# Mutating a nanobody against a ribonuclease P protein

The site studied on the ribonuclease P protein component of an Oscillospiraceae bacterium posed a mixed chemical problem. Aromatic rings and valines lay among lysines and arginines, so a binder had to accommodate nonpolar surface and positive charge side by side.

Target sequence: MKRYISIKENKDFKRLYFRGKSFVDPCFVMYVAKGKKGKTRIGITAGKKIGCAVCRNRAKRLIRAAFSSLANRITPGYDFIFVARIRMLEKKSYTIAEGMEKHLRAAGVWCEIPSD

Starting binder, a 126-residue nanobody: EVQLVESGGGVVQPGGSLRLSCAASGFTSSELIMHWVRQAPGKGPEWVSSINIITGMTLYADSVKGRFTISRDNSKNTLYLQMNSLRPEDTALYYCARTRGMLDTQAELRAVLAYSSQGTLVTVSS

In silico complex, binder last:
Amino acid sequence: MKRYISIKENKDFKRLYFRGKSFVDPCFVMYVAKGKKGKTRIGITAGKKIGCAVCRNRAKRLIRAAFSSLANRITPGYDFIFVARIRMLEKKSYTIAEGMEKHLRAAGVWCEIPSD
Amino acid sequence: EVQLVESGGGVVQPGGSLRLSCAASGFTSSELIMHWVRQAPGKGPEWVSSINIITGMTLYADSVKGRFTISRDNSKNTLYLQMNSLRPEDTALYYCARTRGMLDTQAELRAVLAYSSQGTLVTVSS
């Protein structure tokens, strides 16, 4: 079940890139900042250095799959942006999810008891 | 430890151009924002421009927007500031910095100056 909203506006990407807290993973960079109360929003960026459109779309799908598998553990009220890194193209979504959980815990937005 | 060394300053006439460089070393942390800050003679520090080194997104002070371009060379860990259409009020000592976030307060700007190298001097005069 989808528990989040996509971030689409450039102003939100800019805010997260410059004002959000960053967490660097071998496969991605996660930005997090407070957003609308009770909402979870996610943006995904895959830049030119990832490769062609097929590679960029695969990177985005991997991030979406990983985030979706963890969504019921995420404290509501936060915005996230994930910037894909080239190493993620060699990984499966479960490996991406393991790294993502680590950073969500470090960011203090992880719920030990899943939400319904 | 991160070390930052500025260069490329000089004397130039109004309307002229200069390109400043900042050589970075020891970059290995979550400090993903690089900045240019300047201090004119007898004045407090002023933020000029910033770049997010992961995404390439940039920000500029209104006083330099359209005239200055911040950029970086990923392979050389070098930050640049291309300064075009220079004016006498651009005369200042220019510093680069690397931080986790924006420089929003005078205290933060003064900290950049206190912990930076000597900067690079730009003089715009006829």

All structures and binding effects described here were computed, and none was measured experimentally. Numbering is sequential along each chain and follows no antibody scheme. Residues belong to the binder unless marked as the target's.

## Round 1: Met102Gly/Ala114Pro

Met102 lay against target Phe18 and Arg19, while Ala114 made no lasting contact. The variant was predicted to bind less tightly than the starting design, which remained the running best. Gly102 formed a backbone hydrogen bond with target Phe18, and Pro114 stayed unengaged. Lost methionine packing was a plausible cause, though the mutations were not separated.

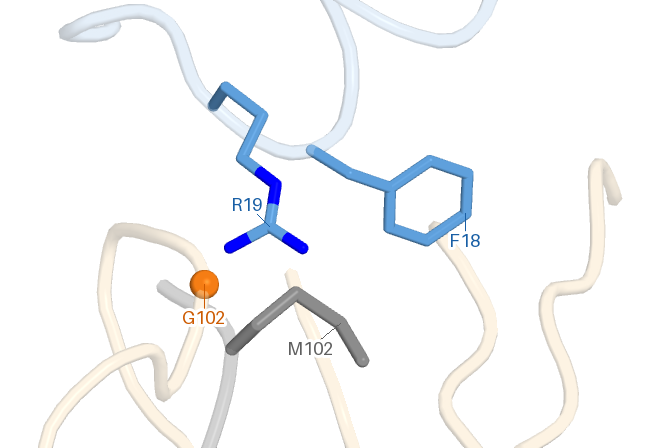
Met102Gly beside target Phe18 and Arg19, with the old side chain gray, the new one orange and target residues blue. Throughout, dashed lines are the polar contacts of just the one model drawn; the text counts only contacts that most of the models share.

## Round 2: Ile33Thr/Leu59Asn

Ile33 and Leu59 both touched target Phe18, and Leu59 also reached target Lys14. The predicted interface was far worse than that of the running best. The binder could not be placed reliably, perhaps because two nonpolar partners of the ring had become polar.

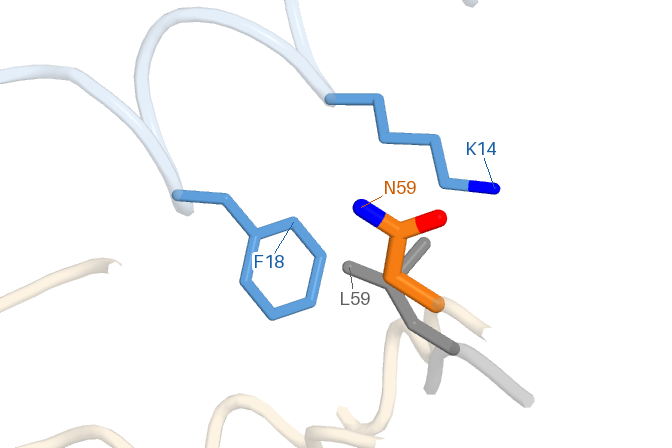
Leu59Asn with target Lys14 and Phe18.

## Round 3: Ile54Glu

Ile54 rested on target strand residues Val29 and Val83. Engineered into the running best, Ile54Glu tightened predicted binding and was kept. Glu54 still touched target Val29 and added a salt bridge to target Arg85, while Thr55 picked up target Val83. Glutamate probably suited this boundary because its methylenes could pack while its carboxylate reached the charge.

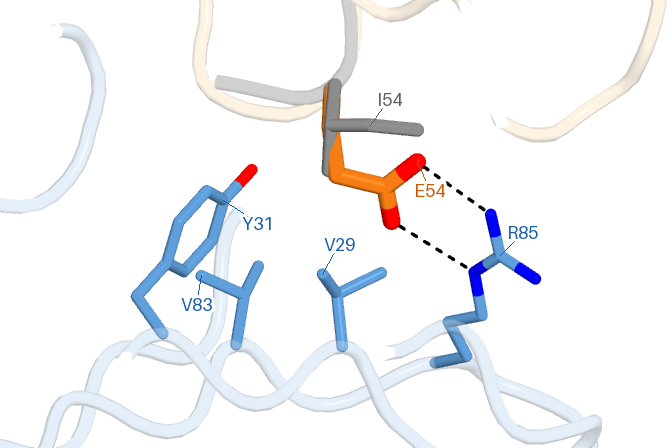
Ile54Glu with target Val29, Tyr31, Val83 and Arg85.

## Round 4: Asp104Ala

Asp104 formed a salt bridge with target Arg19. Taken alone, Asp104Ala was expected to weaken binding relative to the running best. Alanine made no persistent contact, suggesting that the arginine's polar partner was missed.

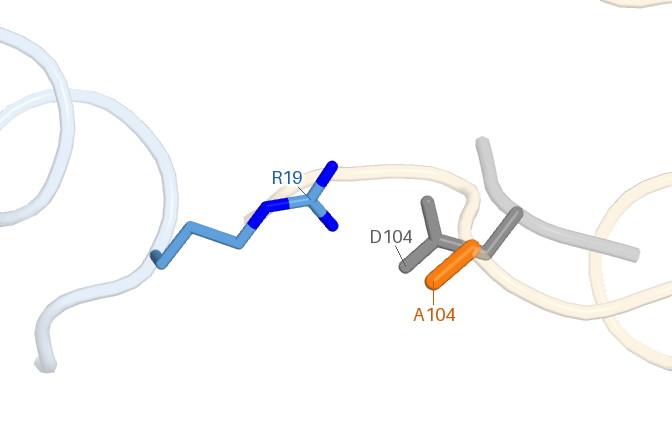
Asp104Ala with target Arg19.

## Round 5: Ser30Val/Thr55Ile

Ser30 grazed target Ser22 and Val24, and Thr55 sat against target Tyr17 and Val83. The modelled interface was better than that of the running best, and both mutations were carried forward. The contacts stayed the same. More nonpolar side chains may have suited these surfaces, but neither mutation could be credited alone.

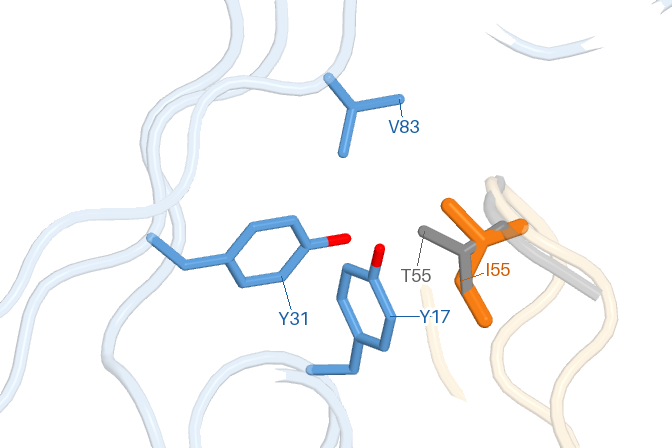
Thr55Ile with target Tyr17, Tyr31 and Val83.

## Round 6: Asn52Met/Glu54Gln/Met57Ile

Asn52 hydrogen-bonded to target Tyr31 and the target Tyr17 backbone, and touched target Phe18. Glu54 engaged target Val29 and Arg85, while Met57 covered target Lys14, Tyr17 and Phe18. Introduced into the running best, these mutations greatly loosened predicted binding. No reliable binding geometry emerged. Removing both the asparagine amide and the glutamate charge may have contributed.

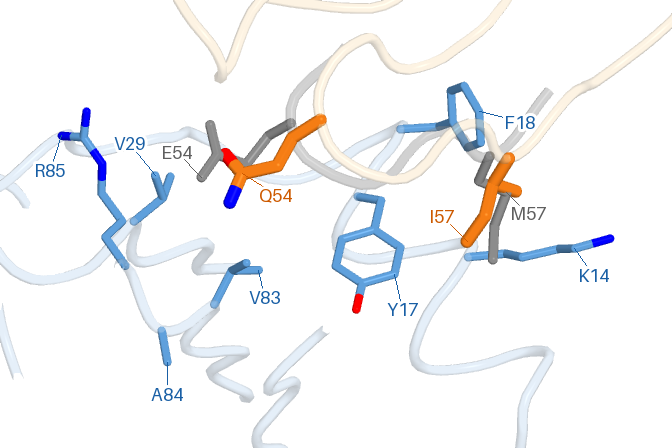
Glu54Gln and Met57Ile with target Lys14, Tyr17, Phe18, Val29, Val83 and Arg85.

## Round 7: Ser29Tyr/Ile51Leu/Met102Trp

Ser29 brushed target Val24, Ile51 brushed target Phe18, and Met102 lay against target Phe18 and Arg19. The variant was predicted to bind far less tightly than the running best. Tyr29 settled onto target Val24, and Leu51 disengaged. Trp102 met target Phe18 through packing and a backbone hydrogen bond but left target Arg19. These contacts did not readily explain so large a loss.

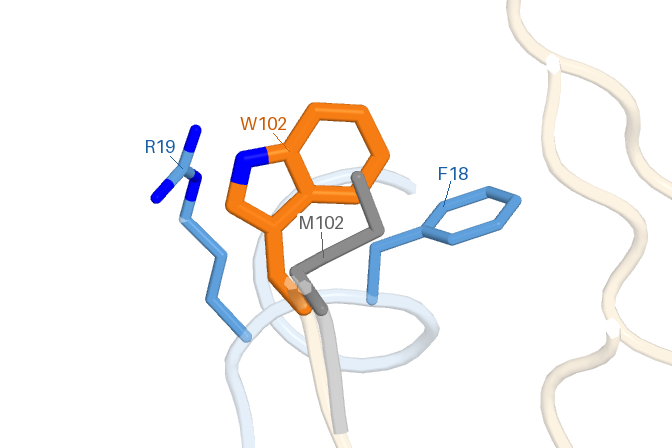
Met102Trp with target Phe18 and Arg19.

## Round 8: Asn52Asp/Glu54Ile/Ile55Val

Asn52 bonded to target Tyr17 and Tyr31, Glu54 paired with target Arg85, and Ile55 touched target Tyr17 and Val83. The computed interface was far worse than that of the running best. Val55 kept the same partners, but Asp52 lost the bond to the target Tyr17 backbone, and Ile54 lost the salt bridge. Arg100 also released target Ser22. These polar losses probably mattered.

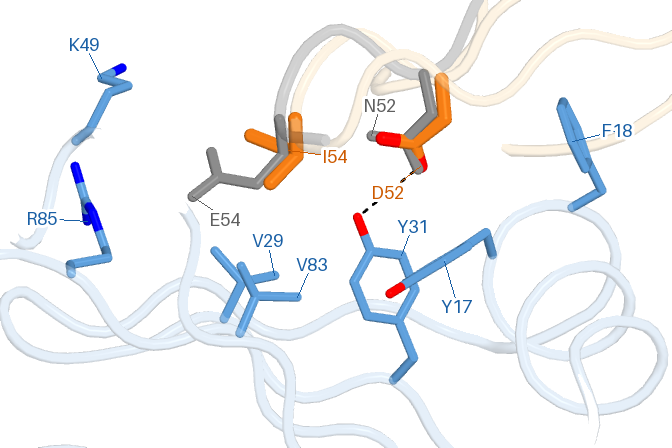
Asn52Asp and Glu54Ile with target Tyr17, Phe18, Val29, Tyr31, Val83 and Arg85.

## Round 9: Ile33Leu

Ile33 pressed against Phe18 on a target helix. Engineered into the running best, Ile33Leu strengthened predicted binding and was retained. Leu33 touched the same ring, so moving the side-chain branch outward may simply have improved the fit.

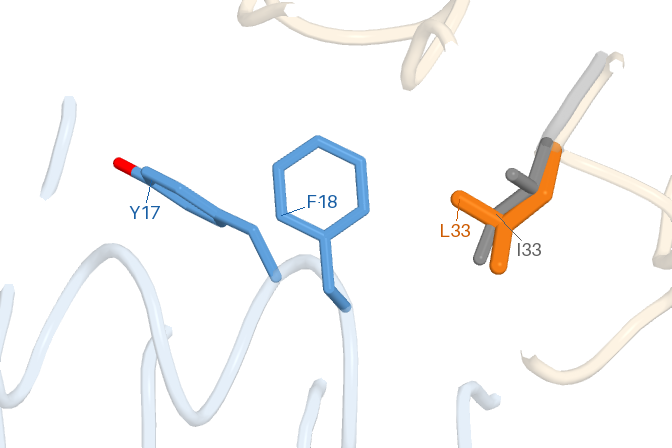
Ile33Leu with target Tyr17 and Phe18.

## Round 10: Leu113Phe

Leu113 had no lasting contact with the target. The Leu113Phe variant was expected to bind about as tightly as the running best and was not adopted. Phe113 likewise stayed outside the interface, which probably explained the result.

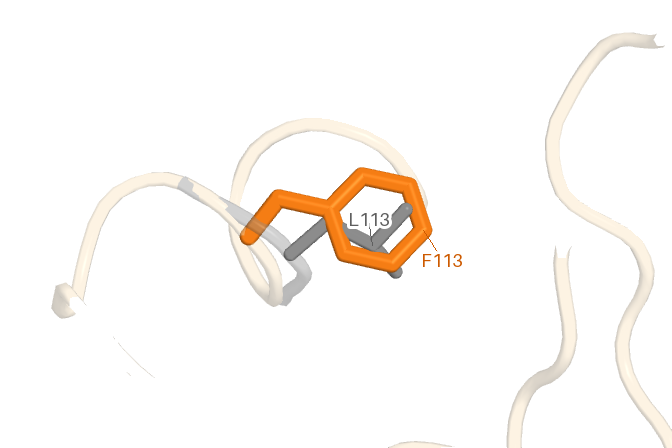
Leu113Phe, with no target residue near enough to draw.

## Round 11: Leu33Ile/Ile55Thr/Arg100Pro

Leu33 touched target Phe18, Ile55 touched target Tyr17 and Val83, and Arg100 hydrogen-bonded to the target Ser22 backbone. The predicted interface fell far below that of the running best. Ile33 and Thr55 kept those partners, but Pro100 lost the bond, and Leu32 left target Val29. Proline may have distorted its loop, compounding two reversions.

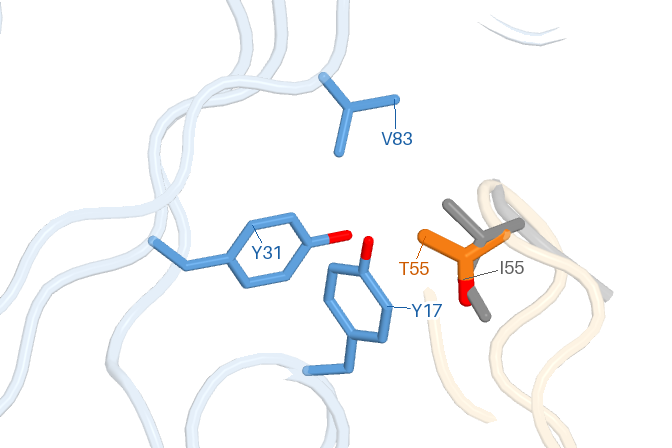
Ile55Thr with target Tyr17, Tyr31 and Val83.

## Round 12: Ala111Ser

Ala111 did not engage the target. Placed in the running best, Ala111Ser roughly preserved predicted binding and was not kept. The added hydroxyl apparently found no target partner.

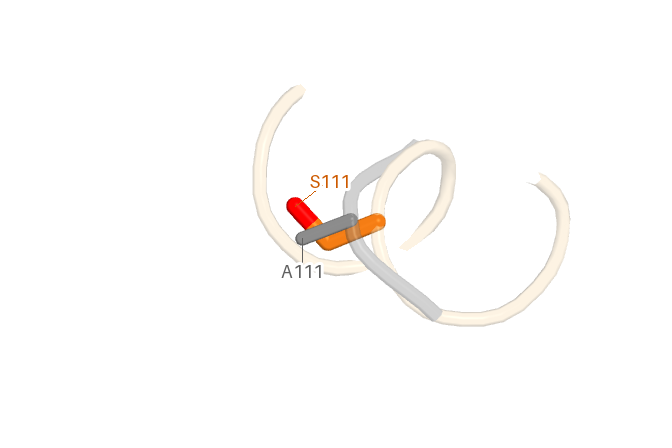
Ala111Ser, with no target residue near enough to draw.

## Round 13: Ser29Met

Ser29 only skimmed target Val24. Taken alone, Ser29Met was predicted to give about the same affinity as the running best, which stood. Despite its length, methionine also made only glancing contact, suggesting a peripheral position.

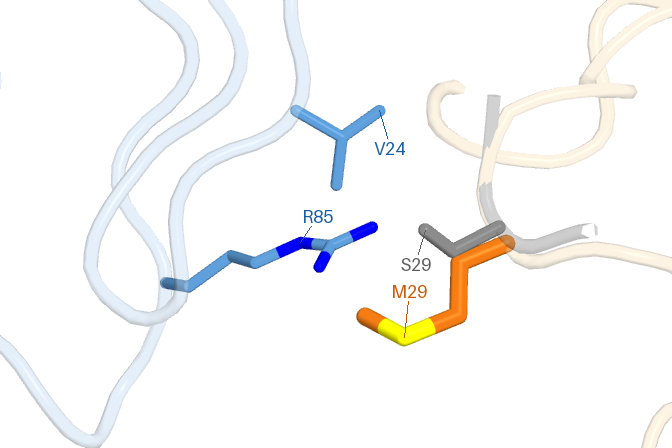
Ser29Met with target Val24 and Arg85.

## Round 14: Ser29Arg/Asp104Ser

Ser29 bordered target Val24, and Asp104 paired with target Arg19. The modelled interface was about equal to that of the running best, and neither mutation was adopted. Arg29 remained marginal, while Ser104 hydrogen-bonded to target Arg19. Unlike alanine, serine may have substituted for the salt bridge, although compensation by Arg29 could not be excluded.

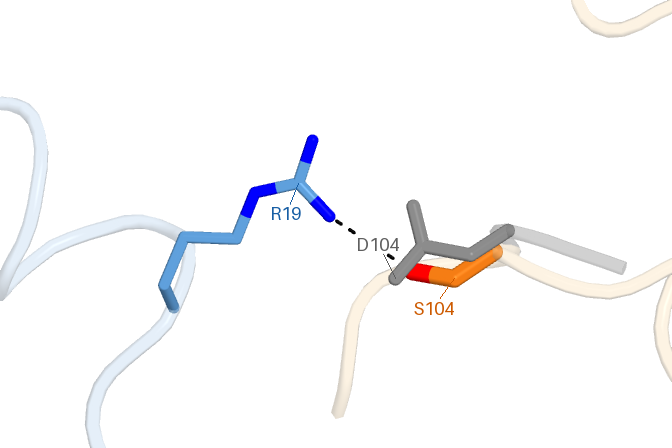
Asp104Ser with target Arg19.

## Round 15: Thr28Ser/Ile55Val/Gly56Asp

Thr28 and Gly56 lacked stable target contacts, while Ile55 rested on target Tyr17 and Val83. Built into the running best, the three mutations tightened predicted binding and were carried forward. Val55 kept both partners, Ser28 and Asp56 stayed unengaged, and the Thr58 backbone gained a hydrogen bond to target Lys14. That bond, or added negative charge near a basic surface, may have helped, but no mutation was isolated.

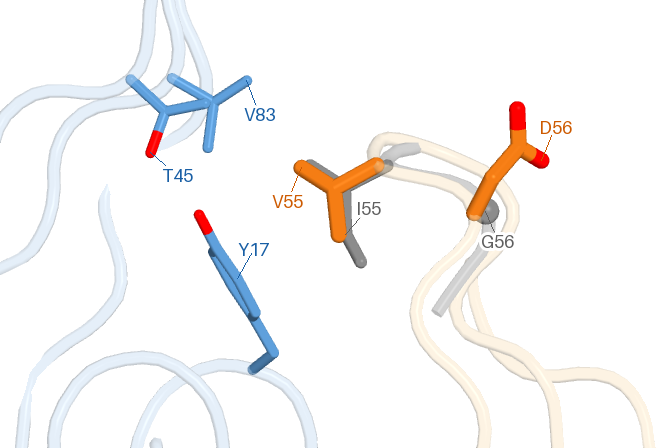
Ile55Val and Gly56Asp with target Tyr17, Thr45 and Val83.

## Round 16: Asn52Val/Thr58Lys

Asn52 bonded to target Tyr17 and Tyr31, and the Thr58 backbone to target Lys14. The variant was expected to bind far less tightly than the running best. Val52 still touched target Tyr17 and Phe18, but the hydrogen bonds at both positions disappeared, as did the Glu54 salt bridge. Packing apparently could not replace this polar network.

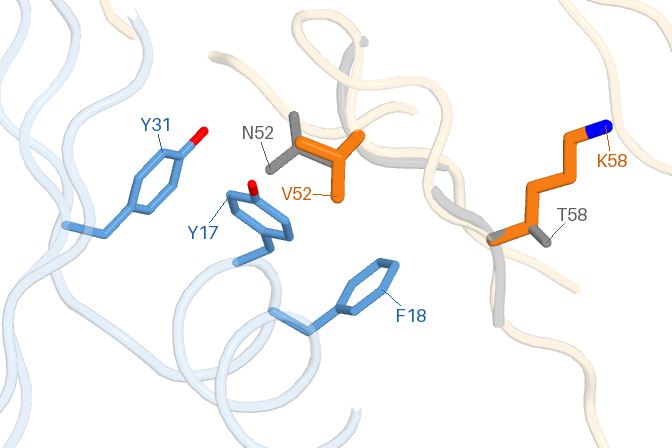
Asn52Val and Thr58Lys with target Tyr17, Phe18 and Tyr31.

## Round 17: Ser50Arg/Leu59Trp

Ser50 and Leu59 both met target Phe18, with Leu59 also against target Lys14. The computed interface was far worse than that of the running best. Both replacements kept these contacts, and Trp59 added target Tyr17. However, Leu33 and Asn52 lost target Phe18, and Asn52 lost its bond to the target Tyr17 backbone. The larger residues probably crowded out their neighbors.

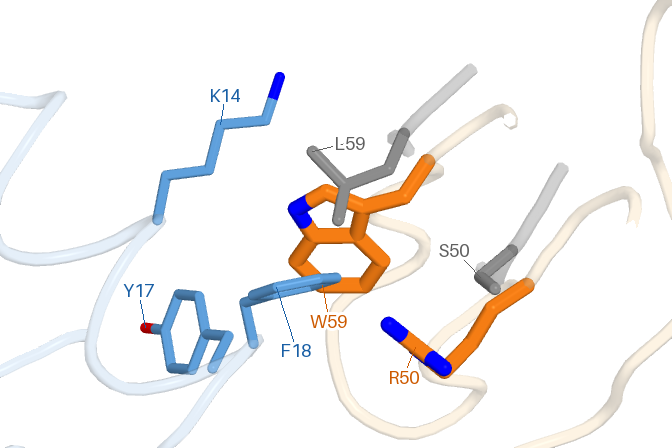
Ser50Arg and Leu59Trp with target Lys14, Tyr17 and Phe18.

## Round 18: Val55Thr

Val55 lay against target Tyr17 and Val83. Engineered into the running best, Val55Thr loosened predicted binding and was dropped. Threonine has a similar shape and kept both contacts, so the likely cost was placing a hydroxyl where a methyl had met nonpolar surface.

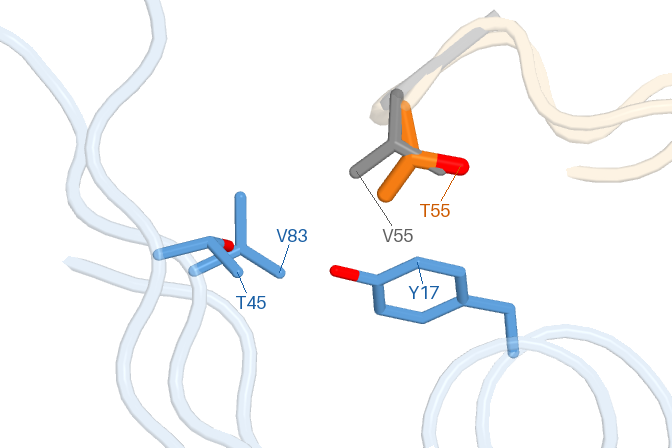
Val55Thr with target Tyr17, Thr45 and Val83.

## Thr28Ser/Ser30Val/Ile33Leu/Ile54Glu/Thr55Val/Gly56Asp

The overall best design, reached in round 15, carried these six mutations. Its interface was modelled with confidence, and its predicted binding was far better than that of the starting design.

Final sequence: EVQLVESGGGVVQPGGSLRLSCAASGFSSVELLMHWVRQAPGKGPEWVSSINIEVDMTLYADSVKGRFTISRDNSKNTLYLQMNSLRPEDTALYYCARTRGMLDTQAELRAVLAYSSQGTLVTVSS

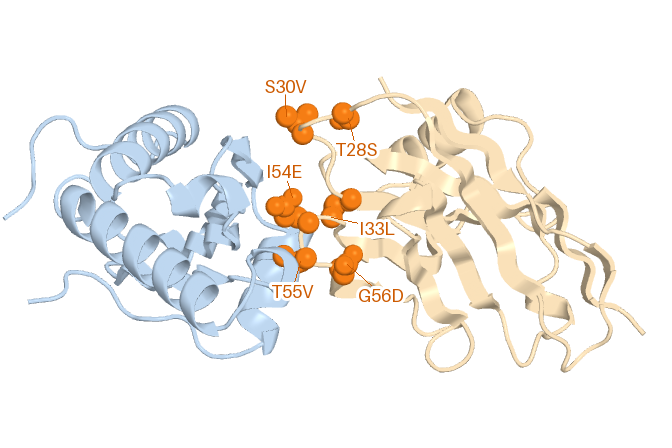
The final complex, with the target pale blue, the binder pale orange and side chains that differ from the start as orange spheres.

## What the predictions favored

The predictions favored moderately sized side chains around target Phe18: nonpolar Leu33, Met57, Leu59 and Met102, together with small Ser50. Position 55 preferred an aliphatic residue such as valine against target Tyr17 and Val83, and Leu32 covered target Val29.

Polar contacts complemented this packing. Asn52 bonded to target Tyr17 and Tyr31, and every variant replacing it was predicted to be far worse, though each carried other mutations. Glutamate was favored at 54, opposite target Arg85, and aspartate or possibly serine at 104, opposite target Arg19. Arg100 and the Thr58 backbone added hydrogen bonds to target Ser22 and Lys14, respectively.

Single mutations argued against threonine at 55 and alanine at 104. Combined mutations argued, less directly, against polar replacements at 33 and 59, extra bulk at 50 and 59, glycine or tryptophan at 102, and proline at 100. Changes at 29, 111 and 113 offered no predicted gain.